Side-chain changes in a nanobody against a DUF6922 protein

The target is a DUF6922 domain-containing protein from Myroides marinus, and the sequence used here may be a single domain of it. Its binding site combines helical residues with neighboring loops and presents a mixture of nonpolar, polar and charged side chains.

Target sequence: MNITSLNLAEMPRVFFWDVDIESLDLKRDYFFIISRILSFTTVEFLCNNIDIIRTQFDMQIIQQVLENTSEIISEDIYKLMSETYDIPNYSHCVNIPV

The binder is a nanobody of 116 residues, with this starting sequence: QVQLVESGGGLVQPGGRLRLSCAASGFTGRILLMQWYRQSPGTERELVAAINVQSGRTDYGDSVKGRFTISRDNAKTTVYLEMNSLKPEDTATYYCSALDEEDEYWGRGTQVTVSS

Co-folded model of the target and the binder:
Amino acid sequence: MNITSLNLAEMPRVFFWDVDIESLDLKRDYFFIISRILSFTTVEFLCNNIDIIRTQFDMQIIQQVLENTSEIISEDIYKLMSETYDIPNYSHCVNIPV
Amino acid sequence: QVQLVESGGGLVQPGGRLRLSCAASGFTGRILLMQWYRQSPGTERELVAAINVQSGRTDYGDSVKGRFTISRDNAKTTVYLEMNSLKPEDTATYYCSALDEEDEYWGRGTQVTVSS
């Protein structure tokens, strides 16, 4: 599988605005990385890159982040992830308006 | 023609207060993060504060926590920095920054001088 297609340096800087991207390790820091992608992303960006994300992180990892992240993730992103990966539609934030 | 225009800088006594403003215009994409940085002569630019435009989450540099507050006007594309209990070491040029998905934009800066 083409794992090298997920390159943190090519992602929008805003996702990782407060850290040195070269200090991040995908295996060690996956929870933070996924949380930031999901928190800042748009539906358009996510749809264009979802296959790359799936090849890097399996569904159990993505589901764990969705269930446990302290970041606010929009309803549209939860819906996209649920429909694509058959993940239960679950929000840690009480009724965020669309 | 993206523009970020800072205002509100000036000379203030130690222990004083200032409020900086940053007006954003000309953006065609969605602004996702707005920030304040500062730089003193001979030093590197340092993060002061940031606000996630979608969630409202704020983050601060260690040296200003508890004294400075970043906020945003929901009706306008303006971000503020409320600076309290100012110290001489807060003397710097303060820069506004905005990040969208593609790019990072910077203002020209506003000078804050804290001196007796």

Both chains are numbered sequentially, with no antibody numbering scheme. All structures here are computed, so every effect on binding is a prediction and none is a measurement.

The target's site comprises Arg13, Val14, Phe15, Ser39, Phe40 and Phe45 in helices, and Pro12, Trp17, Thr42, Glu71, Ile72 and Ser74 in loops. At the start, the binder's Leu32 and Leu33 in CDR1 and Leu99 in CDR3 rest on the target's Val14. The target's Trp17 meets Leu33, framework Leu47, and Ala50 and Asp59 of CDR2. The binder's Leu33 and Asn52 touch Phe40, and its Ser55 touches Ile72. Salt bridges join binder Arg57 to target Glu71 and binder Glu104 to target Arg13. Each trial changes the parent, meaning the best design so far, and is compared with it.

What does Leu32→Met/Leu33→Phe/Glu104→Trp do to the starting design? It is predicted to impair binding. In the parent, both CDR1 leucines lie against the target's Val14, Leu33 also reaches Trp17 and Phe40, and Glu104 pairs with Arg13. The variant cannot be placed reliably on the target, so its contacts are unknown. Tryptophan cannot make the salt bridge, and phenylalanine may crowd a space that fits leucine, but neither explanation is tested separately.

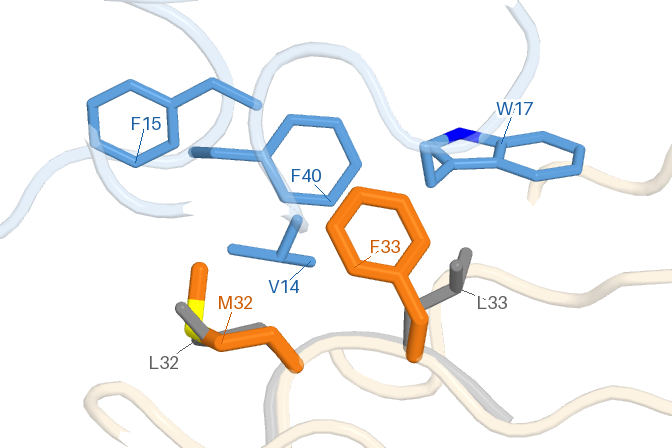
Leu33→Phe and Leu32→Met are overlaid on the parent's pose near target Val14, Phe15, Trp17 and Phe40, with old side chains gray, new ones orange and target residues blue. Dashes in these pictures mark polar contacts in a single prediction; the text goes by what most predictions agree on, which may be fewer bonds.

How does Ser55→Met/Leu99→Asp compare? It scores below the parent, again without a dependable model of the complex. The parent's Ser55 touches the target's Ile72, and its Leu99 touches Val14. Putting a carboxylate against valine plausibly costs hydration with no partner to compensate, although the methionine could also contribute.

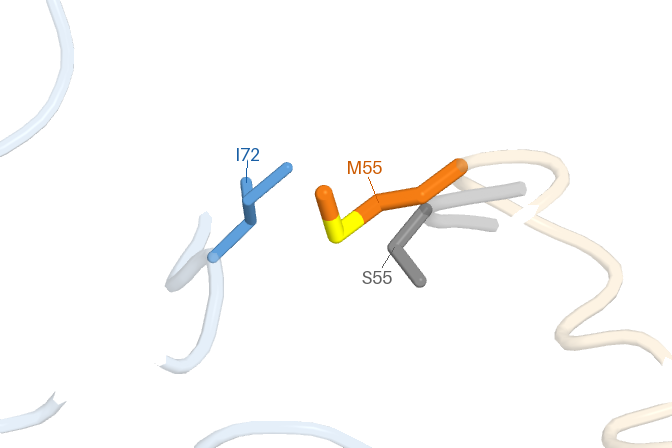
Ser55→Met is overlaid on the parent's pose beside target Ile72.

What follows from shortening two side chains with Asn52→Ala/Glu101→Asp? Predicted binding is reduced. The parent's Asn52 lies on the target's Phe40, while Glu101 in CDR3 only grazes Pro12, Thr42 and Phe45. Alanine offers less surface, and aspartate keeps a charge near a largely nonpolar patch. The variant's position is too uncertain to show whether either matters, and the starting design remains the parent.

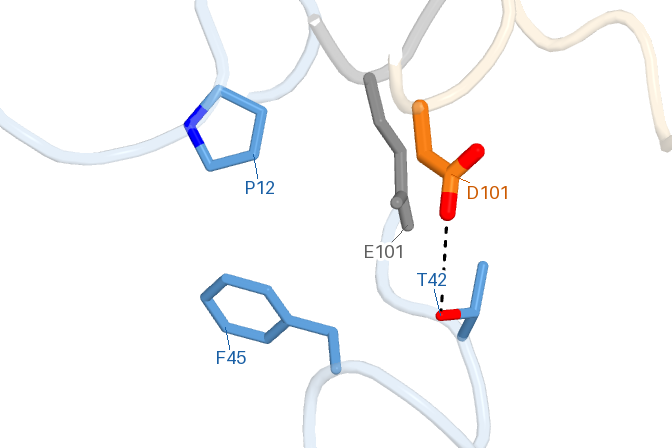
Glu101→Asp is shown with target Pro12, Thr42 and Phe45.

What happens with Asn52→Gln/Ser55→Leu, both in CDR2? The variant is predicted to bind far better. Gln52 keeps the contact with the target's Phe40 and adds hydrogen bonds to Ser39, including its backbone. Glutamine carries the same amide as asparagine on a chain one carbon longer, which seems to bring Ser39 within reach. Leu55 meets the target's Ile72 as serine did, but with a larger nonpolar surface. The binder's Leu33 loses touch with Val14. The credit cannot be divided from this trial, and both changes are carried forward.

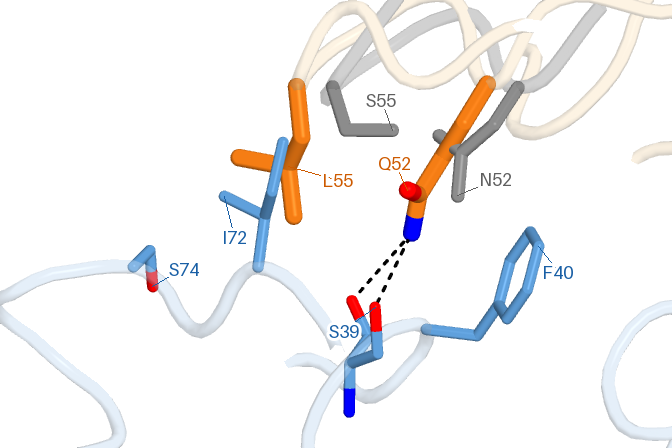
Asn52→Gln and Ser55→Leu are shown with target Ser39, Phe40, Ile72 and Ser74.

What is the effect of Glu101→Leu alone? Predicted binding is improved. In the current parent, Glu101 lies against the target's Pro12 and Phe45. Leucine keeps those contacts and also reaches Phe15. Proline and phenylalanine offer a carboxylate little, so the likely benefit is more hydrophobic contact without a partly buried charge. Leu101 joins the parent.

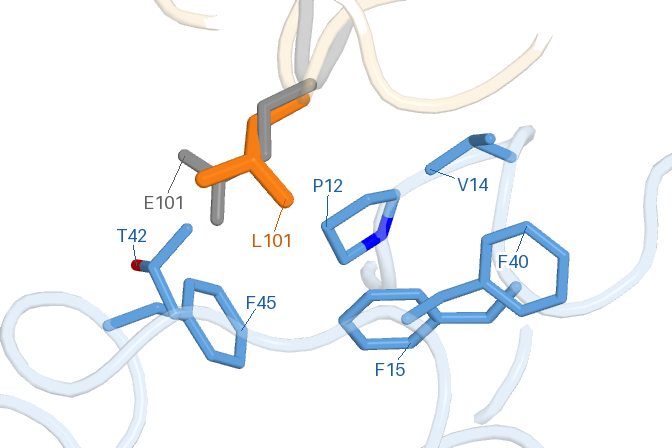
Glu101→Leu is shown among target Pro12, Val14, Phe15, Phe40, Thr42 and Phe45.

How does the design respond to Arg57→Lys/Glu104→Asp, which preserves both charges? Predicted binding is essentially unchanged. Lys57 still pairs with the target's Glu71, and Asp104 with Arg13. Lysine touches Ile72 and avoids arginine's close approach to the like-charged target Arg36, while the binder's Asp59 comes near the target's Asp18. These shifts may offset each other, or all be minor. The parent is retained.

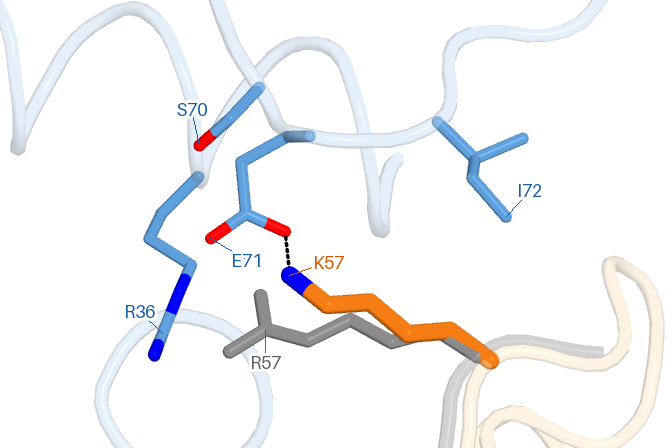
Arg57→Lys is shown with target Arg36, Ser70, Glu71 and Ile72.

Where does Leu33→Ile/Asp59→Ile rank? It ranks far lower than the parent. Locally the contacts look reasonable: Ile33 keeps the target's Trp17 and Phe40 and adds Val14, Ile59 rests on Trp17 where aspartate now only brushes it, and the binder's Leu101 gains Thr42. However, the binder's Gln35 and Leu47 lose Trp17, and Gln52 loses its hydrogen bond to the Ser39 backbone. Isoleucine branches close to the main chain, and one or both substitutions may shift how the whole binder sits. New contacts at a changed residue can come with losses elsewhere.

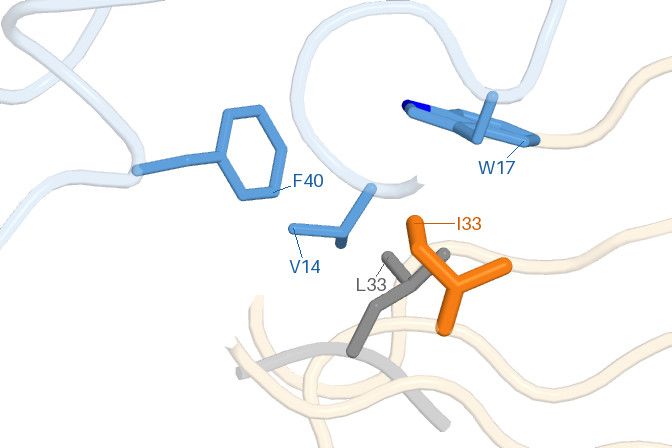
Leu33→Ile is shown with target Val14, Trp17 and Phe40.

What comes of introducing tyrosines with Leu32→Tyr/Leu55→Tyr? The variant is predicted to bind much worse. The parent's Leu32 sits on the target's Val14, and its Leu55 on Ile72 and Ser74. No trustworthy arrangement emerges for the variant. A large, rigid ring may fail to fit at either position, but this remains a guess.

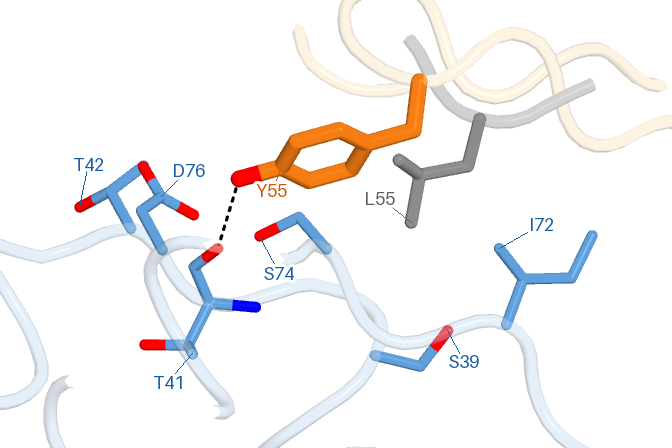
Leu55→Tyr is shown with target Ser39, Thr41, Thr42, Ile72, Ser74 and Asp76.

How does Asp59→Phe/Leu99→Met/Asp100→Thr fare? It scores above the parent. Phe59 turns a glancing contact with the target's Trp17 into real packing. Met99 keeps leucine's contact with Val14 and extends to Arg13 and Trp17, as its longer, flexible chain allows. Thr100, like the aspartate before it, hardly meets Val14. Fuller coverage of Trp17 is a reasonable explanation, though no change is isolated and the removal of two negative charges could also matter. All three are carried forward.

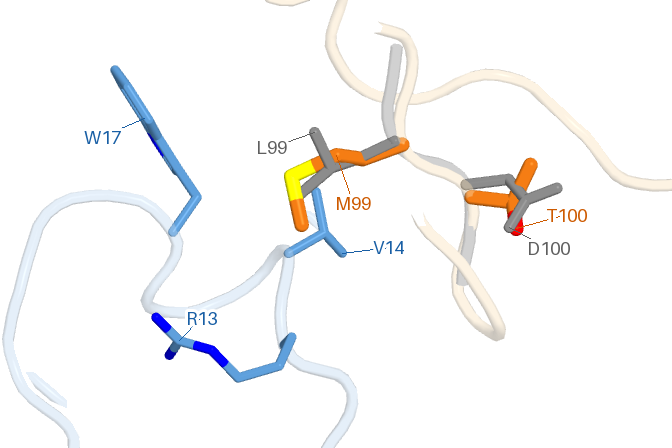
Leu99→Met and Asp100→Thr are shown with target Arg13, Val14 and Trp17.

What does a larger ring do in Phe59→Trp? The variant scores about level with the parent. Tryptophan keeps the contact with the target's Trp17 and also reaches Phe40, but the extra contact brings no clear predicted gain. The position appears to accept either aromatic side chain, and Phe59 stays.

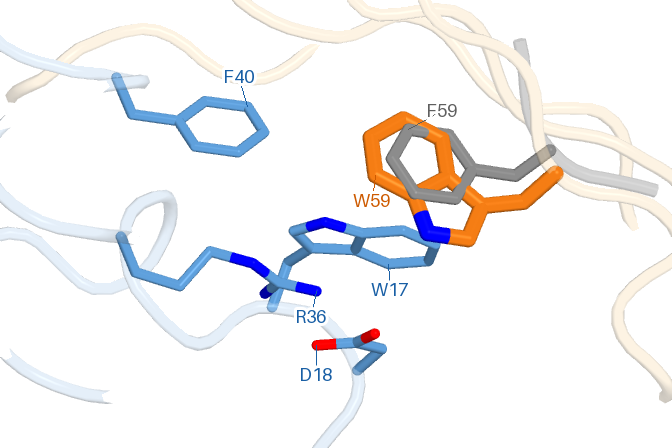
Phe59→Trp is shown with target Trp17, Asp18, Arg36 and Phe40.

What is the result of Leu33→Thr/Gln52→Leu? Predicted binding is greatly reduced, and the complex cannot be modeled with confidence. Threonine is smaller and more polar than the leucine that spans the target's Trp17 and Phe40. Leucine at 52 has no side-chain group to replace glutamine's hydrogen bonds to Ser39. Either loss could be responsible.

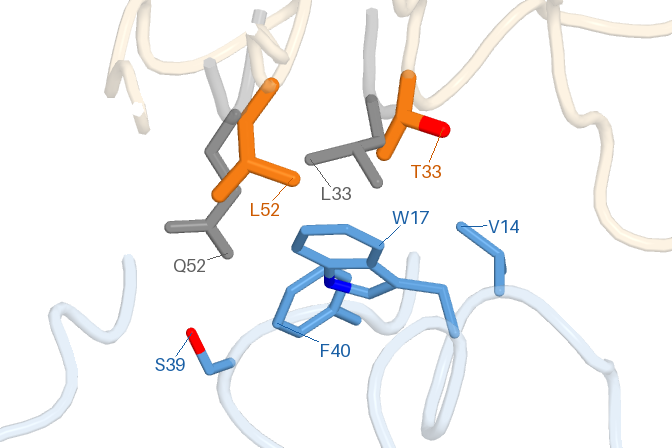
Leu33→Thr and Gln52→Leu are shown with target Val14, Trp17, Ser39 and Phe40.

How do two leucines in CDR2, Arg57→Leu/Phe59→Leu, affect the design? They are predicted to impair binding severely. Leu57 keeps the contact that arginine makes with the target's Ile72 in this parent, but the salt bridge to Glu71 is gone. Leu59 still touches Trp17, without an aromatic face. The lost charge pair is a natural suspect, since the lysine variant kept it and held its rank, but the smaller residue at 59 may share the cost.

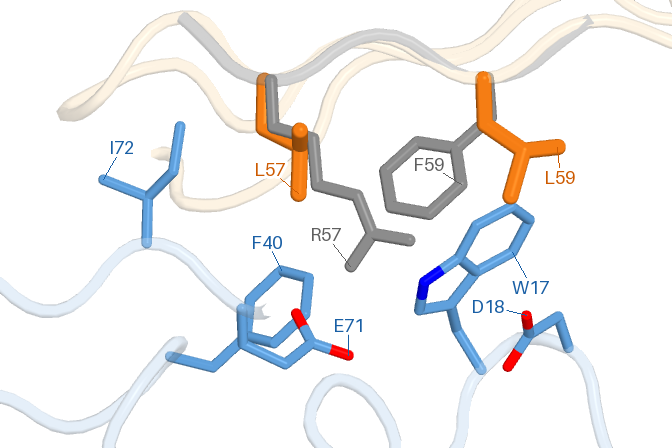
Arg57→Leu and Phe59→Leu are shown with target Trp17, Asp18, Phe40, Glu71 and Ile72.

What does Gln52→Leu do by itself? It scores far below the parent. Leucine still lies on the target's Phe40, but the hydrogen bonds to Ser39 disappear, and the binder's Leu33 shifts from Phe40 to Val14. This single change shows that nonpolar contact at 52 does not substitute for glutamine in the predictions. The amide probably both satisfies Ser39 and helps position the neighboring residues.

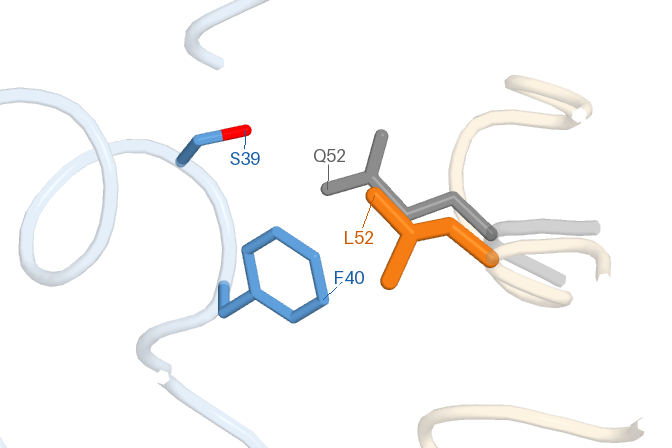
Gln52→Leu is shown with target Ser39 and Phe40.

What about Ala50→Ser/Gln52→Arg? The pair is predicted to bind far worse. Ser50 touches the target's Trp17 as alanine did, Arg52 retains both the Ser39 hydrogen bonding and the Phe40 contact, and the binder's Leu33 gains Val14. The contacts therefore do not explain the drop. Burying a hydroxyl or a bulky charged group may be costly, and hydrogen bonding to Ser39 evidently does not guarantee a high rank.

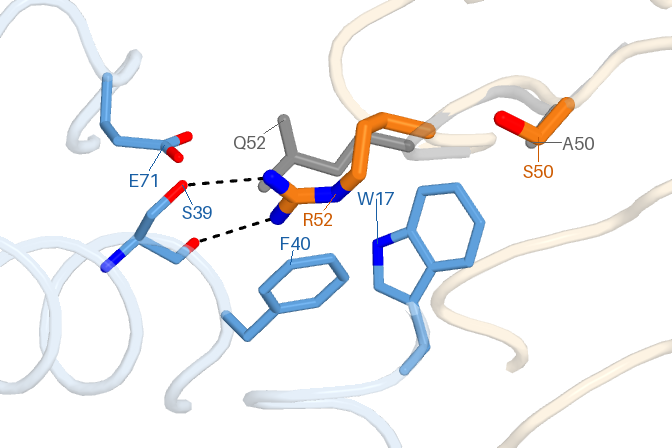
Gln52→Arg and Ala50→Ser are shown with target Trp17, Ser39, Phe40 and Glu71.

How does Gln52→Phe/Arg57→Ile turn out? It ranks far lower, with no reliable placement on the target. Phenylalanine cannot reproduce glutamine's hydrogen bonds to the target's Ser39, and isoleucine cannot pair with Glu71. Removing both polar interactions plausibly leaves too little to orient CDR2, in line with the earlier variants that carry leucine at these positions.

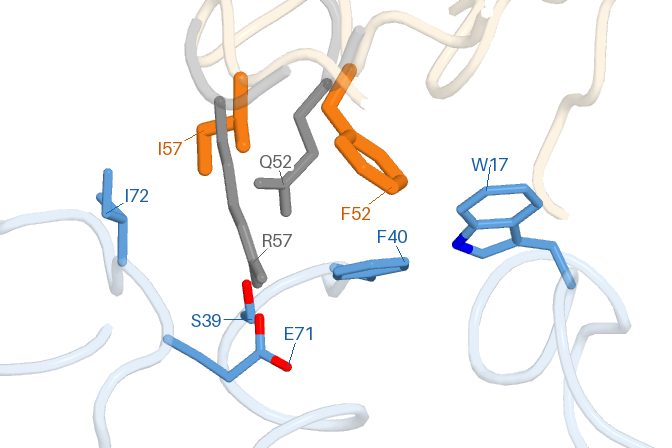
Gln52→Phe and Arg57→Ile are shown with target Trp17, Ser39, Phe40, Glu71 and Ile72.

What happens when shape is kept and charge is added, as in Gln52→Glu? Predicted binding is sharply reduced. Glutamate still touches the target's Phe40, but it loses the hydrogen bonds to Ser39 and sits near the negatively charged Glu71. A carboxylate cannot donate a hydrogen bond as an amide can. The likely cost is thus a missing donor combined with charge repulsion, which a matching shape does not overcome.

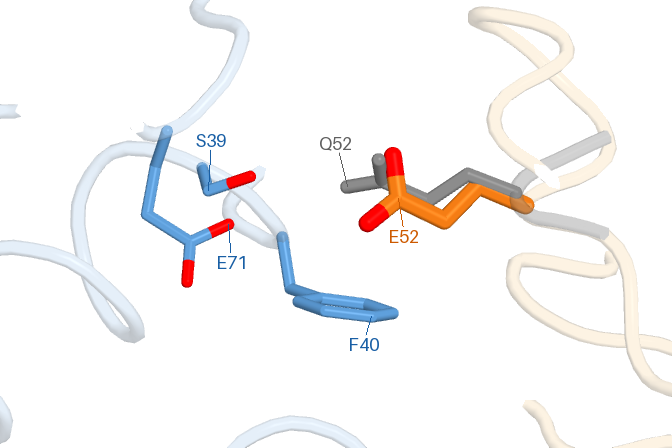
Gln52→Glu is shown with target Ser39, Phe40 and Glu71.

Where does Gln52→His/Met99→Leu/Leu101→Gln leave the design? It scores well below the parent, by a large margin. His52 keeps the target's Phe40 and the bond to the Ser39 backbone but loses the other Ser39 hydrogen bond. Leu99 holds only Val14, giving up Arg13 and Trp17. Gln101 stays on Pro12 and Phase-adjacent Phe45 and hydrogen bonds to Thr42, which leucine packs against in this parent, but it loses Phe15. The new bond apparently cannot offset these losses, whose separate costs are unknown.

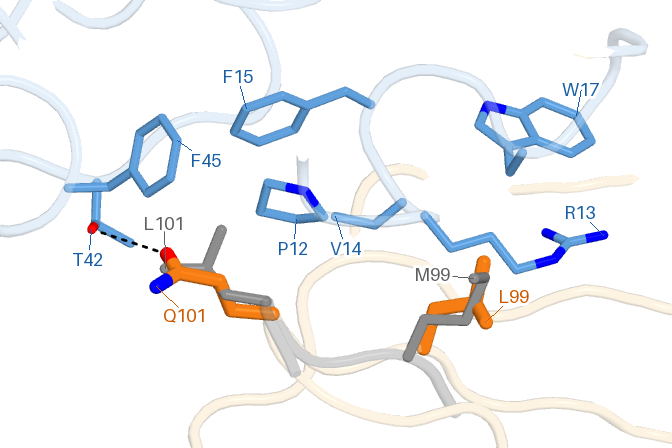
Leu101→Gln and Met99→Leu are shown with target Pro12, Arg13, Val14, Phe15, Trp17, Thr42 and Phe45.

What does Ala50→Gly/Leu55→Glu do? It is predicted to impair binding. Without alanine's methyl group, position 50 loses steady contact with the target's Trp17. Glu55 still touches Ile72 but no longer Ser74, and the binder's Leu33 gains Val14. Less packing on Trp17 and a charge beside Ile72 are both plausible causes, and neither change is kept.

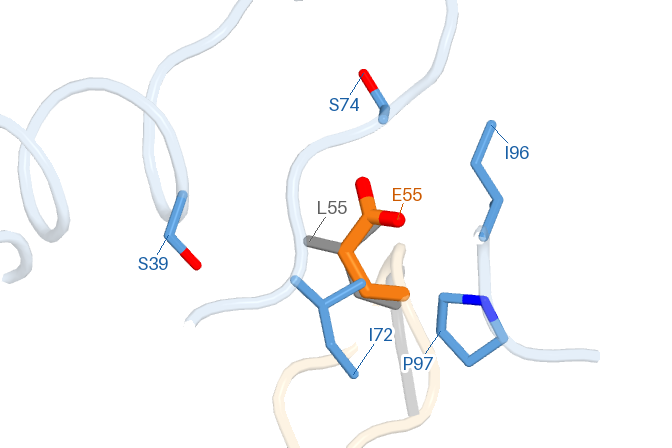
Leu55→Glu is shown with target Ser39, Ile72, Ser74, Ile96 and Pro97.

The best design overall carries Asn52→Gln/Ser55→Leu/Asp59→Phe/Leu99→Met/Asp100→Thr/Glu101→Leu. It is predicted to bind far better than the starting nanobody, and its interface is modeled with confidence.

Final sequence: QVQLVESGGGLVQPGGRLRLSCAASGFTGRILLMQWYRQSPGTERELVAAIQVQLGRTFYGDSVKGRFTISRDNAKTTVYLEMNSLKPEDTATYYCSAMTLEDEYWGRGTQVTVSS

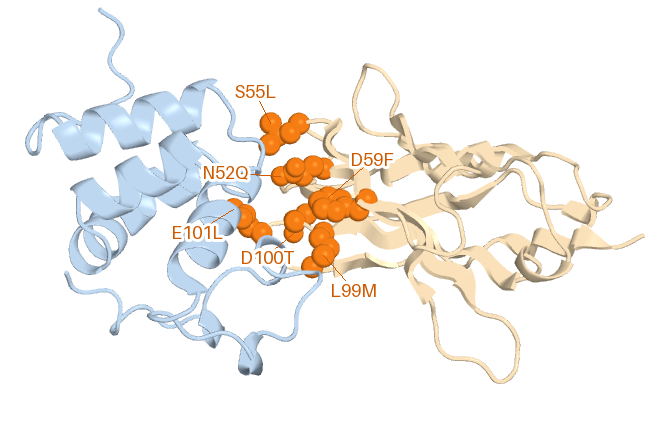
The whole final complex is shown with the target pale blue, the binder pale orange and the side chains that differ from the start as orange spheres.

For this target, the predictions favor broad nonpolar coverage together with well-placed polar groups in CDR2. The clearest preference is for a neutral glutamine at binder position 52, lying on the target's Phe40 and hydrogen bonding to Ser39. Leucine suits position 101, against the patch formed by Pro12, Phe15, Thr42 and Phe45. Both preferences have support from single changes, as does the tolerance of either phenylalanine or tryptophan at 59, against Trp17.

The other preferences rest on combined changes and are less certain. They are a positive side chain at binder position 57 for the target's Glu71, leucine at 55 for Ile72 and Ser74, and methionine at 99 across Arg13, Val14 and Trp17. The best design also keeps Leu32 on Val14, Leu33 on Trp17 and Phe40, and Leu47 and Ala50 on Trp17. The predictions argue against replacing Gln52 with a nonpolar or acidic residue, and more tentatively against removing the charge at 57, putting acids on the nonpolar patches, or reshaping the CDR1 leucines.